# Nanobody swaps against a KTSC domain-containing protein

The surface covered by the nanobody combined a strand edge, neighbouring loops and part of a helix, with hydrophobic side chains flanked by acidic and basic ones. It belonged to a KTSC domain-containing protein from Acidobacteriota. All structures here were modeled, so each effect on binding is a prediction rather than a measurement.

Target sequence: MPSTVIAAMHYDAASHVLTIVYRGKRGVYHYFEVPPEEYAAFRAATSKGTYLNEIFKPKGYLFERQKASASG

Starting nanobody: QVQLQESGGGLVQAGDSLRLSCAASGRTSSIIVMGWFRQAPGKEREFVAASGRGTRYADSVKGRFTISRNNAKNTVYLQMNSLKPEDTAVYYCVATTNIYYDGVNEPEAYDYWGQGTQVTVSS

Backbone model:
């Protein structure tokens, strides 16, 4: 089911990085050291927006916002 | 209400190691991330490393620098190995109580900054 907040998710199991592409102008975020079971629960959530705000974000994973790069 | 004090900087030769320390005091119970930025002369402040739920490193230091944190002492350490002249900079300890709005690599994410400690790496 598409989310009104999340445009795409990608999980790199080798590096444990969850990438979230947000809809609108918010951009691309990389969340680090995310366990595979967290991603599995996130992917399976009925409402990904609710999971994001009520379960995922409070866990406090470190993250970086990907800078908008005209060259990249 | 949070104060940060760096120590351990100095002059070393390329290839040497140094260990920086940063002690936090004051209202430290709300700190969720501690880390390091650096600023070389004439350059912007550059993210080095952060420690919170996990750790992050700038690409330029990954594999050479290790951040660690002693939460009981509210102290963060930066072990710097295989130092290069391009690592020459003032190193700032940083801390924040809120990461939800800015990534750890952004200076604006950090509410508290130490005064800095000079690291000089001669060739």
């Amino acid at each position: 089911m598409p989310s009104t907040v999340i445009a795409a998710m990608h999980y790199d199991a080798a590096s444990h990085v969850l990438t979230i592409v947000y809809r609108g102008k918010r951009g691309v975020y990389h969340y680090f050291e995310v366990p595979p079971e967290e991603y599995a629960a996130f992917r399976a959530a009925t409402s990904k927006g609710t999971y994001l705000n009520e379960i995922f974000k409070p866990k406090g994973y470190l993250f970086e916002r990907q800078k908008a790069s005209a060259s990249g | 209400q949070v104060q940060l004090q760096e120590s351990g900087g100095g002059l070393v030769q390329a290839g040497d190691s140094l260990r920086l320390s940063c002690a936090a005091s004051g209202r430290t119970s709300s700190i969720i991330v501690m880390g390091w930025f650096r600023q070389a002369p004439g350059k912007e402040r550059e993210f080095v490393a952060a420690s919170g739920r996990g750790t992050r490193y700038a690409d330029s230091v990954k594999g050479r620098f290790t951040i660690s944190r002693n939460n009981a002492k509210n102290t963060v350490y930066l072990q710097m190995n295989s130092l290069k002249p391009e690592d020459t900079a003032v190193y700032y300890c940083v801390a924040t109580t809120n990461i939800y709005y800015d990534g750890v690599n952004e200076p604006e994410a950090y509410d508290y900054w130490g005064q800095g400690t000079q690291v000089t790496v001669s060739s």

Numbering ran sequentially along each chain, not by an antibody scheme. In the starting binder's CDR2 loop, R53 lay against target K59, G60 and Y61 and hydrogen-bonded to the K59 backbone. Binder T55 bonded to target E33, and binder R56 paired with target E64. From CDR3, I99 and V104 rested on target L62, Y100 on target K57, and N105 on target E64. The backbone of binder V104 also bonded to that of target F63.

## Round 1: G to M at position 54

The variant with G to M at position 54 behaved as a compromised binder in the prediction. Binder G54, in CDR2, had only grazed target E33 and L62. With methionine, no reliable pose emerged. A long side chain may not have fitted where glycine had none, and the starting design stayed the running best.

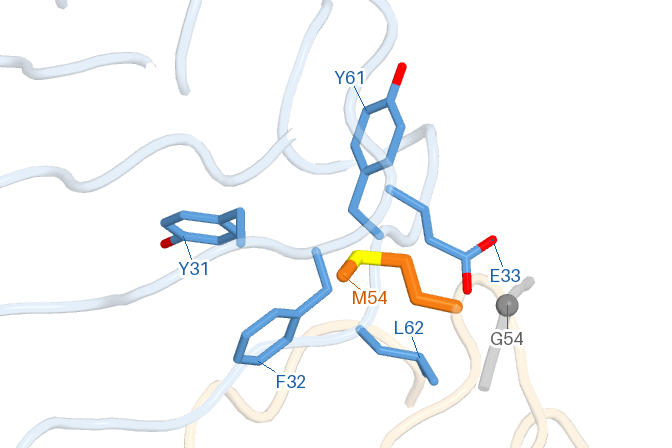
G to M at position 54, overlaid on the earlier pose near target E33, Y61 and L62, with the old side chain gray, the new one orange and target residues blue. In every panel, a dashed line is a polar contact in that particular model; a bond that most other predictions lack is treated as absent in the text.

## Round 2: I to L at position 99

The I to L variant at position 99 gained a great deal of predicted affinity. This CDR3 residue packed against target L62 and F63 both before and after, while the backbone of binder Y101 gained a hydrogen bond to target R65. Leucine branches farther from the backbone than isoleucine, which may have let the loop settle better on the hydrophobic patch. The swap was carried forward.

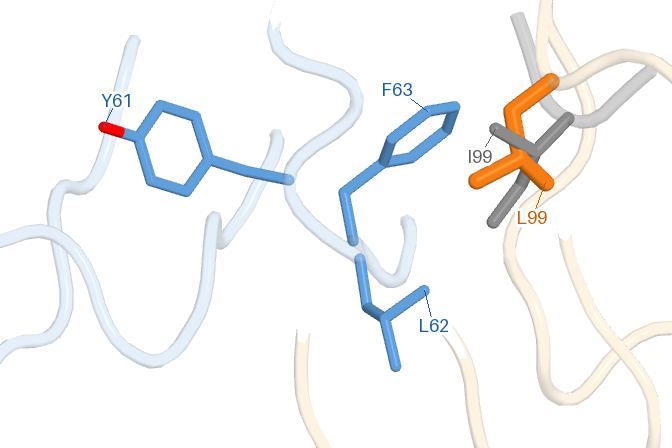
I to L at position 99, with target Y61, L62 and F63.

## Round 3: G to S at position 54

With G to S at position 54, the variant was predicted to bind the target worse. Serine pressed against target E33, which glycine had hardly reached, and binder E106 gained packing on target R65. However, binder T55 lost its backbone hydrogen bond to E33. Even a small side chain seemed to disturb this turn, and G54 stayed.

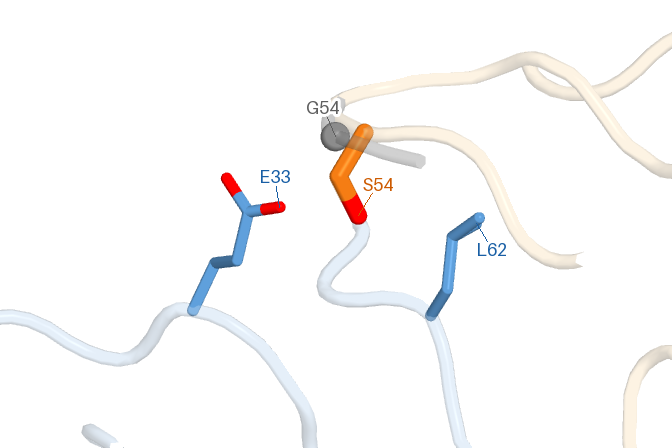
G to S at position 54, with target E33 and L62.

## Round 4: T to G at position 55

Swapping T to G at position 55 left a much weaker predicted binder. Binder T55, in CDR2, had hydrogen-bonded through its backbone to target E33, and the glycine variant could not be placed with confidence. Glycine can make the same bond, so the cost may have come from a looser loop. The swap was dropped.

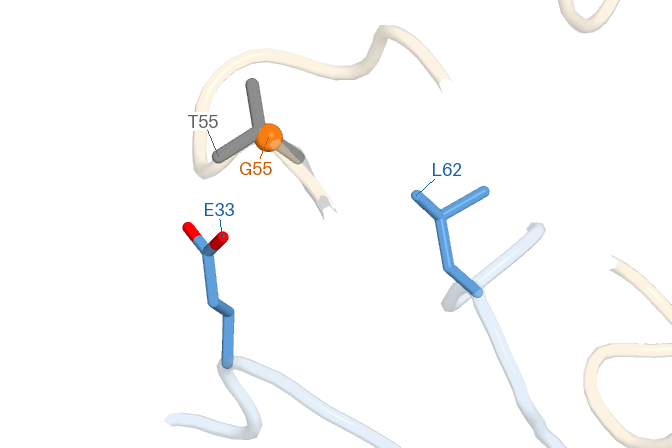
T to G at position 55, overlaid on the earlier pose beside target E33 and L62.

## Round 5: D to L at position 102

Modeling suggested that, with D to L at position 102, the binder lost affinity. D102, in CDR3, had formed a salt bridge with target R65, whereas leucine only brushed target F63 and R65. Binder L99 also lost its packing on target L62, and binder Y101 its backbone bond to R65. The bulkier side chain may have shifted the loop, and it was not kept.

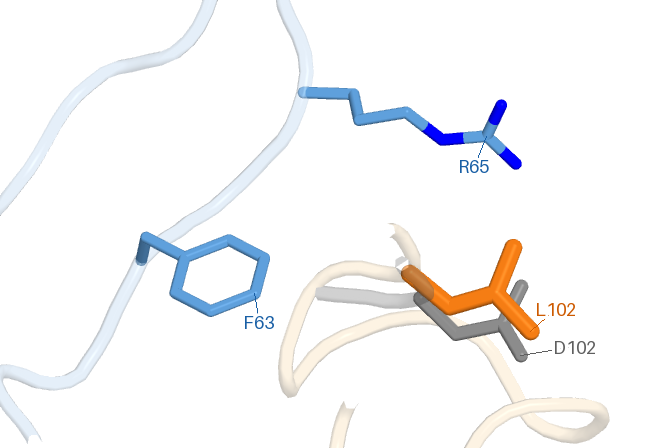
D to L at position 102, with target F63 and R65.

## Round 6: E to D at position 106

In silico, the affinity of the E to D variant at position 106 declined relative to the running best. The CDR3 glutamate had formed a salt bridge with target R65, but aspartate made no lasting contact. Binder Y101 and D102 lost their bonds to R65 too. The same charge on a side chain one carbon shorter apparently could not reach, so E106 stayed.

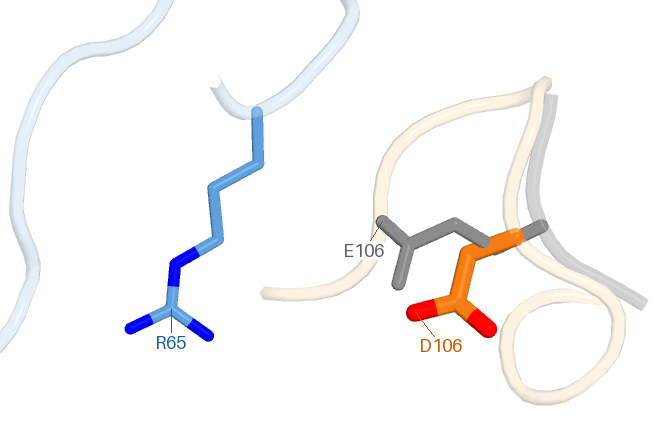
E to D at position 106, with target R65.

## Round 7: T to S at position 55

The variant with T to S at position 55 behaved in the model as a binder equivalent to the running best. Serine preserved the backbone hydrogen bond to target E33. Threonine's methyl group therefore looked dispensable, with either small hydroxyl residue supporting the turn better than glycine had. The running best retained T55.

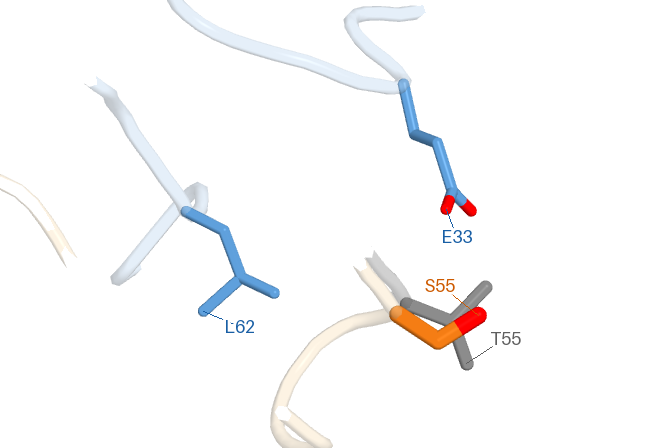
T to S at position 55, with target E33 and L62.

## Round 8: D to A at position 102

The D to A variant at position 102 gained predicted affinity. Alanine gave up the salt bridge with target R65 and made only glancing contact with target F63 and R65, so the contacts did not explain the gain. Set beside leucine, it suggested that small size mattered more here than charge. A102 joined L99 in the running best.

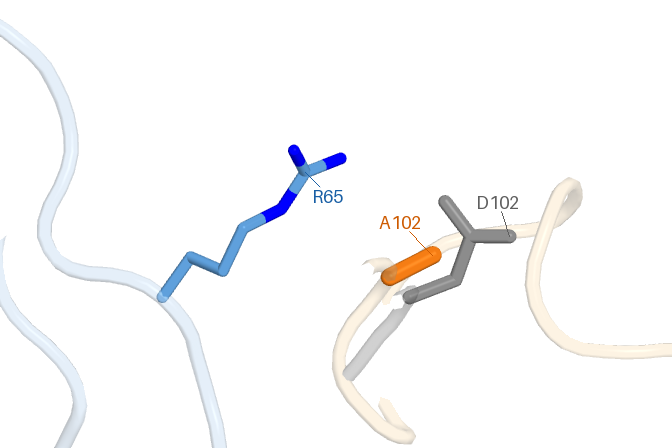
D to A at position 102, with target R65.

## Round 9: L to F at position 99

With L to F at position 99, the variant was expected to bind the target about as well. Phenylalanine covered target L62 and F63, as leucine had. Binder V33 gained contact with L62, and binder Y100 gained a backbone bond to target R26 and packing on target K57. In exchange, binder Y101 lost its backbone bond to target R65, and binder V104 its packing on L62. These shifts may have cancelled, and L99 stayed.

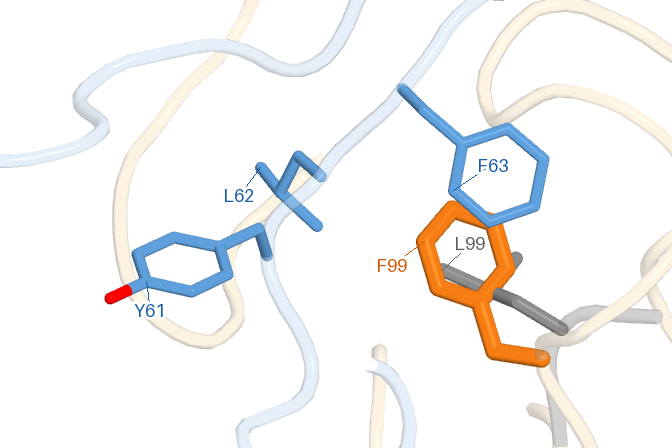
L to F at position 99, with target Y61, L62 and F63.

## Round 10: G to D at position 54

Swapping G to D at position 54 left a far weaker binder in the prediction. Unlike glycine, aspartate packed against target E33 and L62, bringing two negative charges together. The backbone bonds from binder T55 to E33 and from binder Y101 to target R65 disappeared. Repulsion probably added to the crowding suggested by methionine and serine, and the swap was discarded.

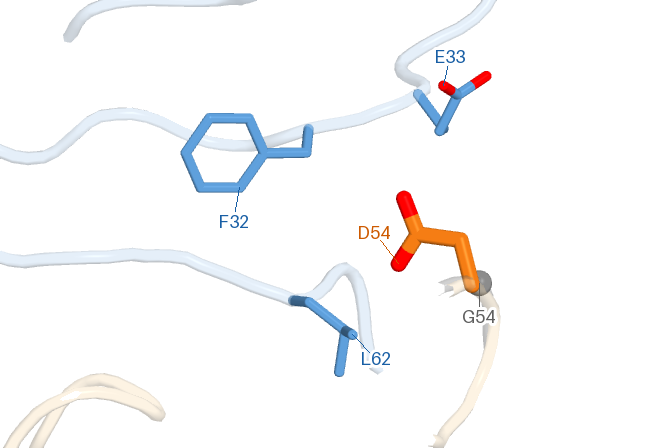
G to D at position 54, with target F32, E33 and L62.

## Round 11: R to S at position 56

Modeling suggested that, with R to S at position 56, the binder lost much of its affinity. This CDR2 arginine had lain across target F32 and L62 and formed a salt bridge with target E64. The serine variant yielded no dependable pose, plausibly because it offered neither the long packing surface nor the positive tip. R56 was retained.

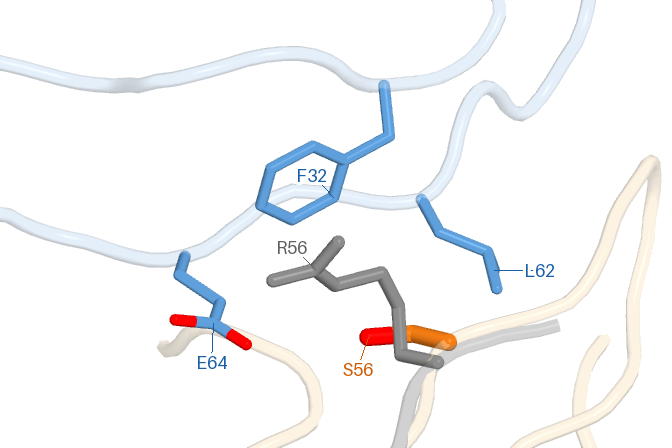
R to S at position 56, with target F32, L62 and E64.

## Round 12: G to F at position 103

In silico, the affinity of the G to F variant at position 103 fell far below that of the running best. Binder G103, in CDR3, had skimmed target F63, E64 and R65, next to the backbone pairing made by binder V104. With phenylalanine, the model found no convincing arrangement. There may have been no room for a ring against that strand, and G103 stayed.

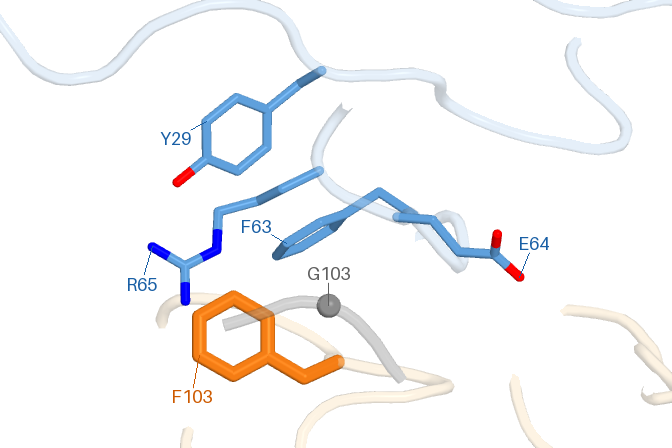
G to F at position 103, overlaid on the earlier pose near target Y29, F63, E64 and R65.

## Round 13: G to H at position 103

The variant with G to H at position 103 behaved as a severely compromised binder in the prediction. Glycine's light contact with target F63, E64 and R65 again gave way to an uncertain pose. A polar ring did no better than a hydrophobic one, pointing to bulk or a need for glycine's backbone angles. The swap was set aside.

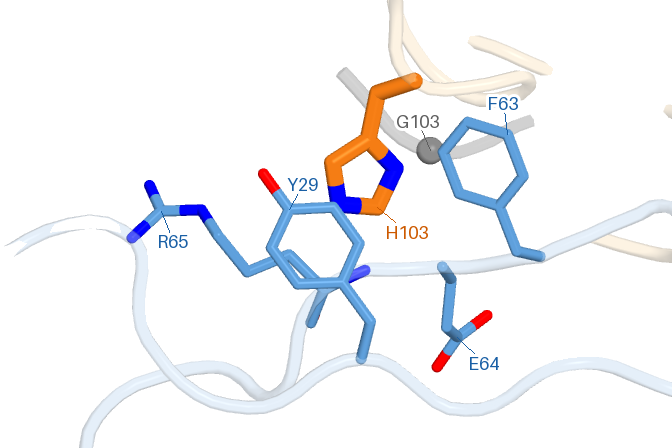
G to H at position 103, with target Y29, F63, E64 and R65.

## Round 14: A to G at position 102

The A to G variant at position 102 lost a large share of its predicted affinity. Both residues made only faint contact with target F63 and R65. Binder V33 gained packing on target L62 and binder L99 on target G60, but binder Y101 lost a backbone hydrogen bond to target Y29. Consecutive glycines may have made the loop too flexible, with alanine balancing compactness and restraint. A102 stayed.

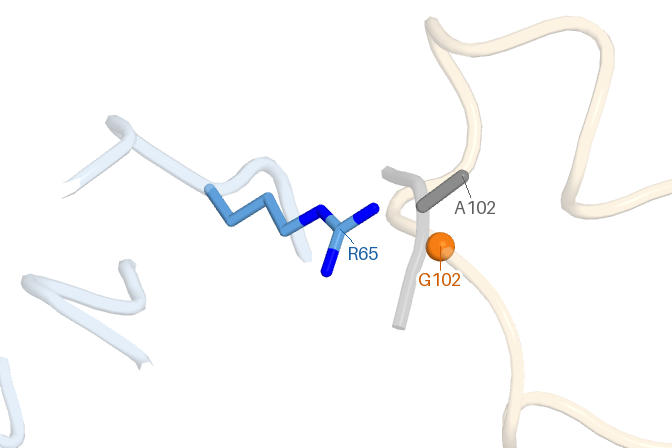
A to G at position 102, with target R65.

## Round 15: N to T at position 105

With N to T at position 105, the variant was computed to bind the target worse. Both side chains at this CDR3 position rested against target E64, so the contacts left the decline unexplained. Threonine's branch near the backbone may have suited the loop less well. N105 was kept.

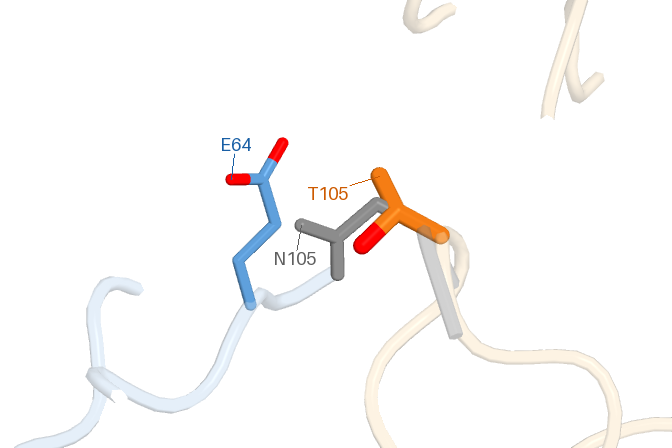
N to T at position 105, with target E64.

## Round 16: Y to D at position 100

Swapping Y to D at position 100 left a stronger predicted binder. In the running best, this CDR3 tyrosine had only marginal contact with target R26 and F63. Aspartate formed salt bridges with target R26 and K57, apparently suiting that basic pair better than a loosely placed ring. Binder Y101 lost its backbone bond to target R65 but gained packing against it. The swap was carried forward.

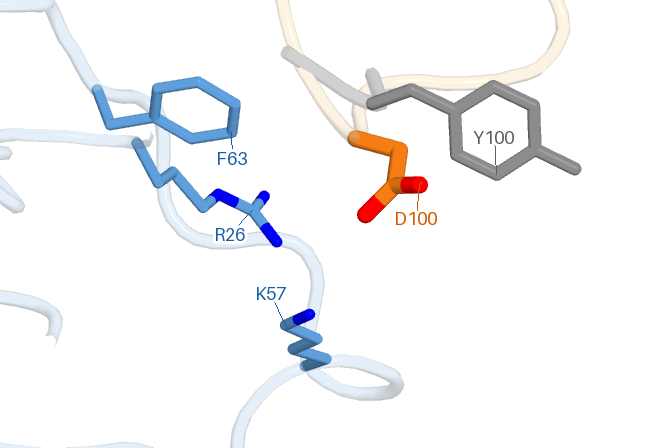
Y to D at position 100, with target R26, K57 and F63.

## The final design

The overall best combined I to L at position 99, Y to D at position 100 and D to A at position 102, all in CDR3. Its interface was modeled with confidence, and it was predicted to bind far better than the start.

Final nanobody: QVQLQESGGGLVQAGDSLRLSCAASGRTSSIIVMGWFRQAPGKEREFVAASGRGTRYADSVKGRFTISRNNAKNTVYLQMNSLKPEDTAVYYCVATTNLDYAGVNEPEAYDYWGQGTQVTVSS

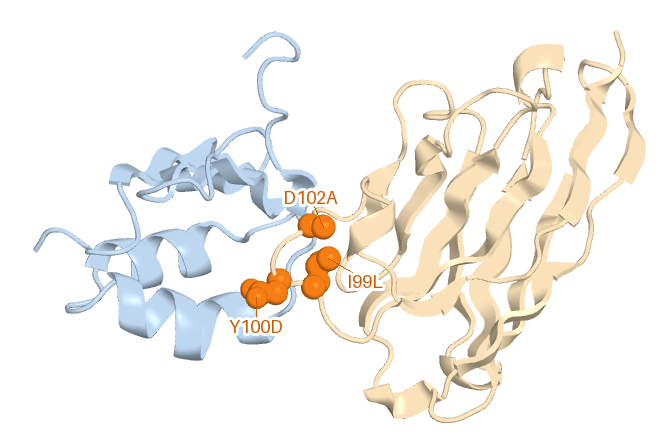
The final complex, with the target pale blue, the binder pale orange and the side chains that differ from the start as orange spheres.

## What this target wanted from a binder

The predictions favored hydrophobic cover for target L62 and F63, with leucine or phenylalanine at binder position 99. Around that patch they favored matched charges: binder R56 for target E64, binder D100 for target R26 and K57, and binder E106, with its full length, for target R65. Binder R53, Y101 and V104 also carried the final interface through packing and hydrogen bonds, though they were never swapped.

Several lightly contacting binder positions appeared to matter through loop shape. The models preferred glycine at 54 and 103, threonine or serine at 55, alanine at 102, and asparagine over threonine at 105. They disfavored side chains at 54, especially an acid beside target E33, as well as rings at 103, leucine at 102, glycine at 55 or 102, and shorter residues at 56 or 106.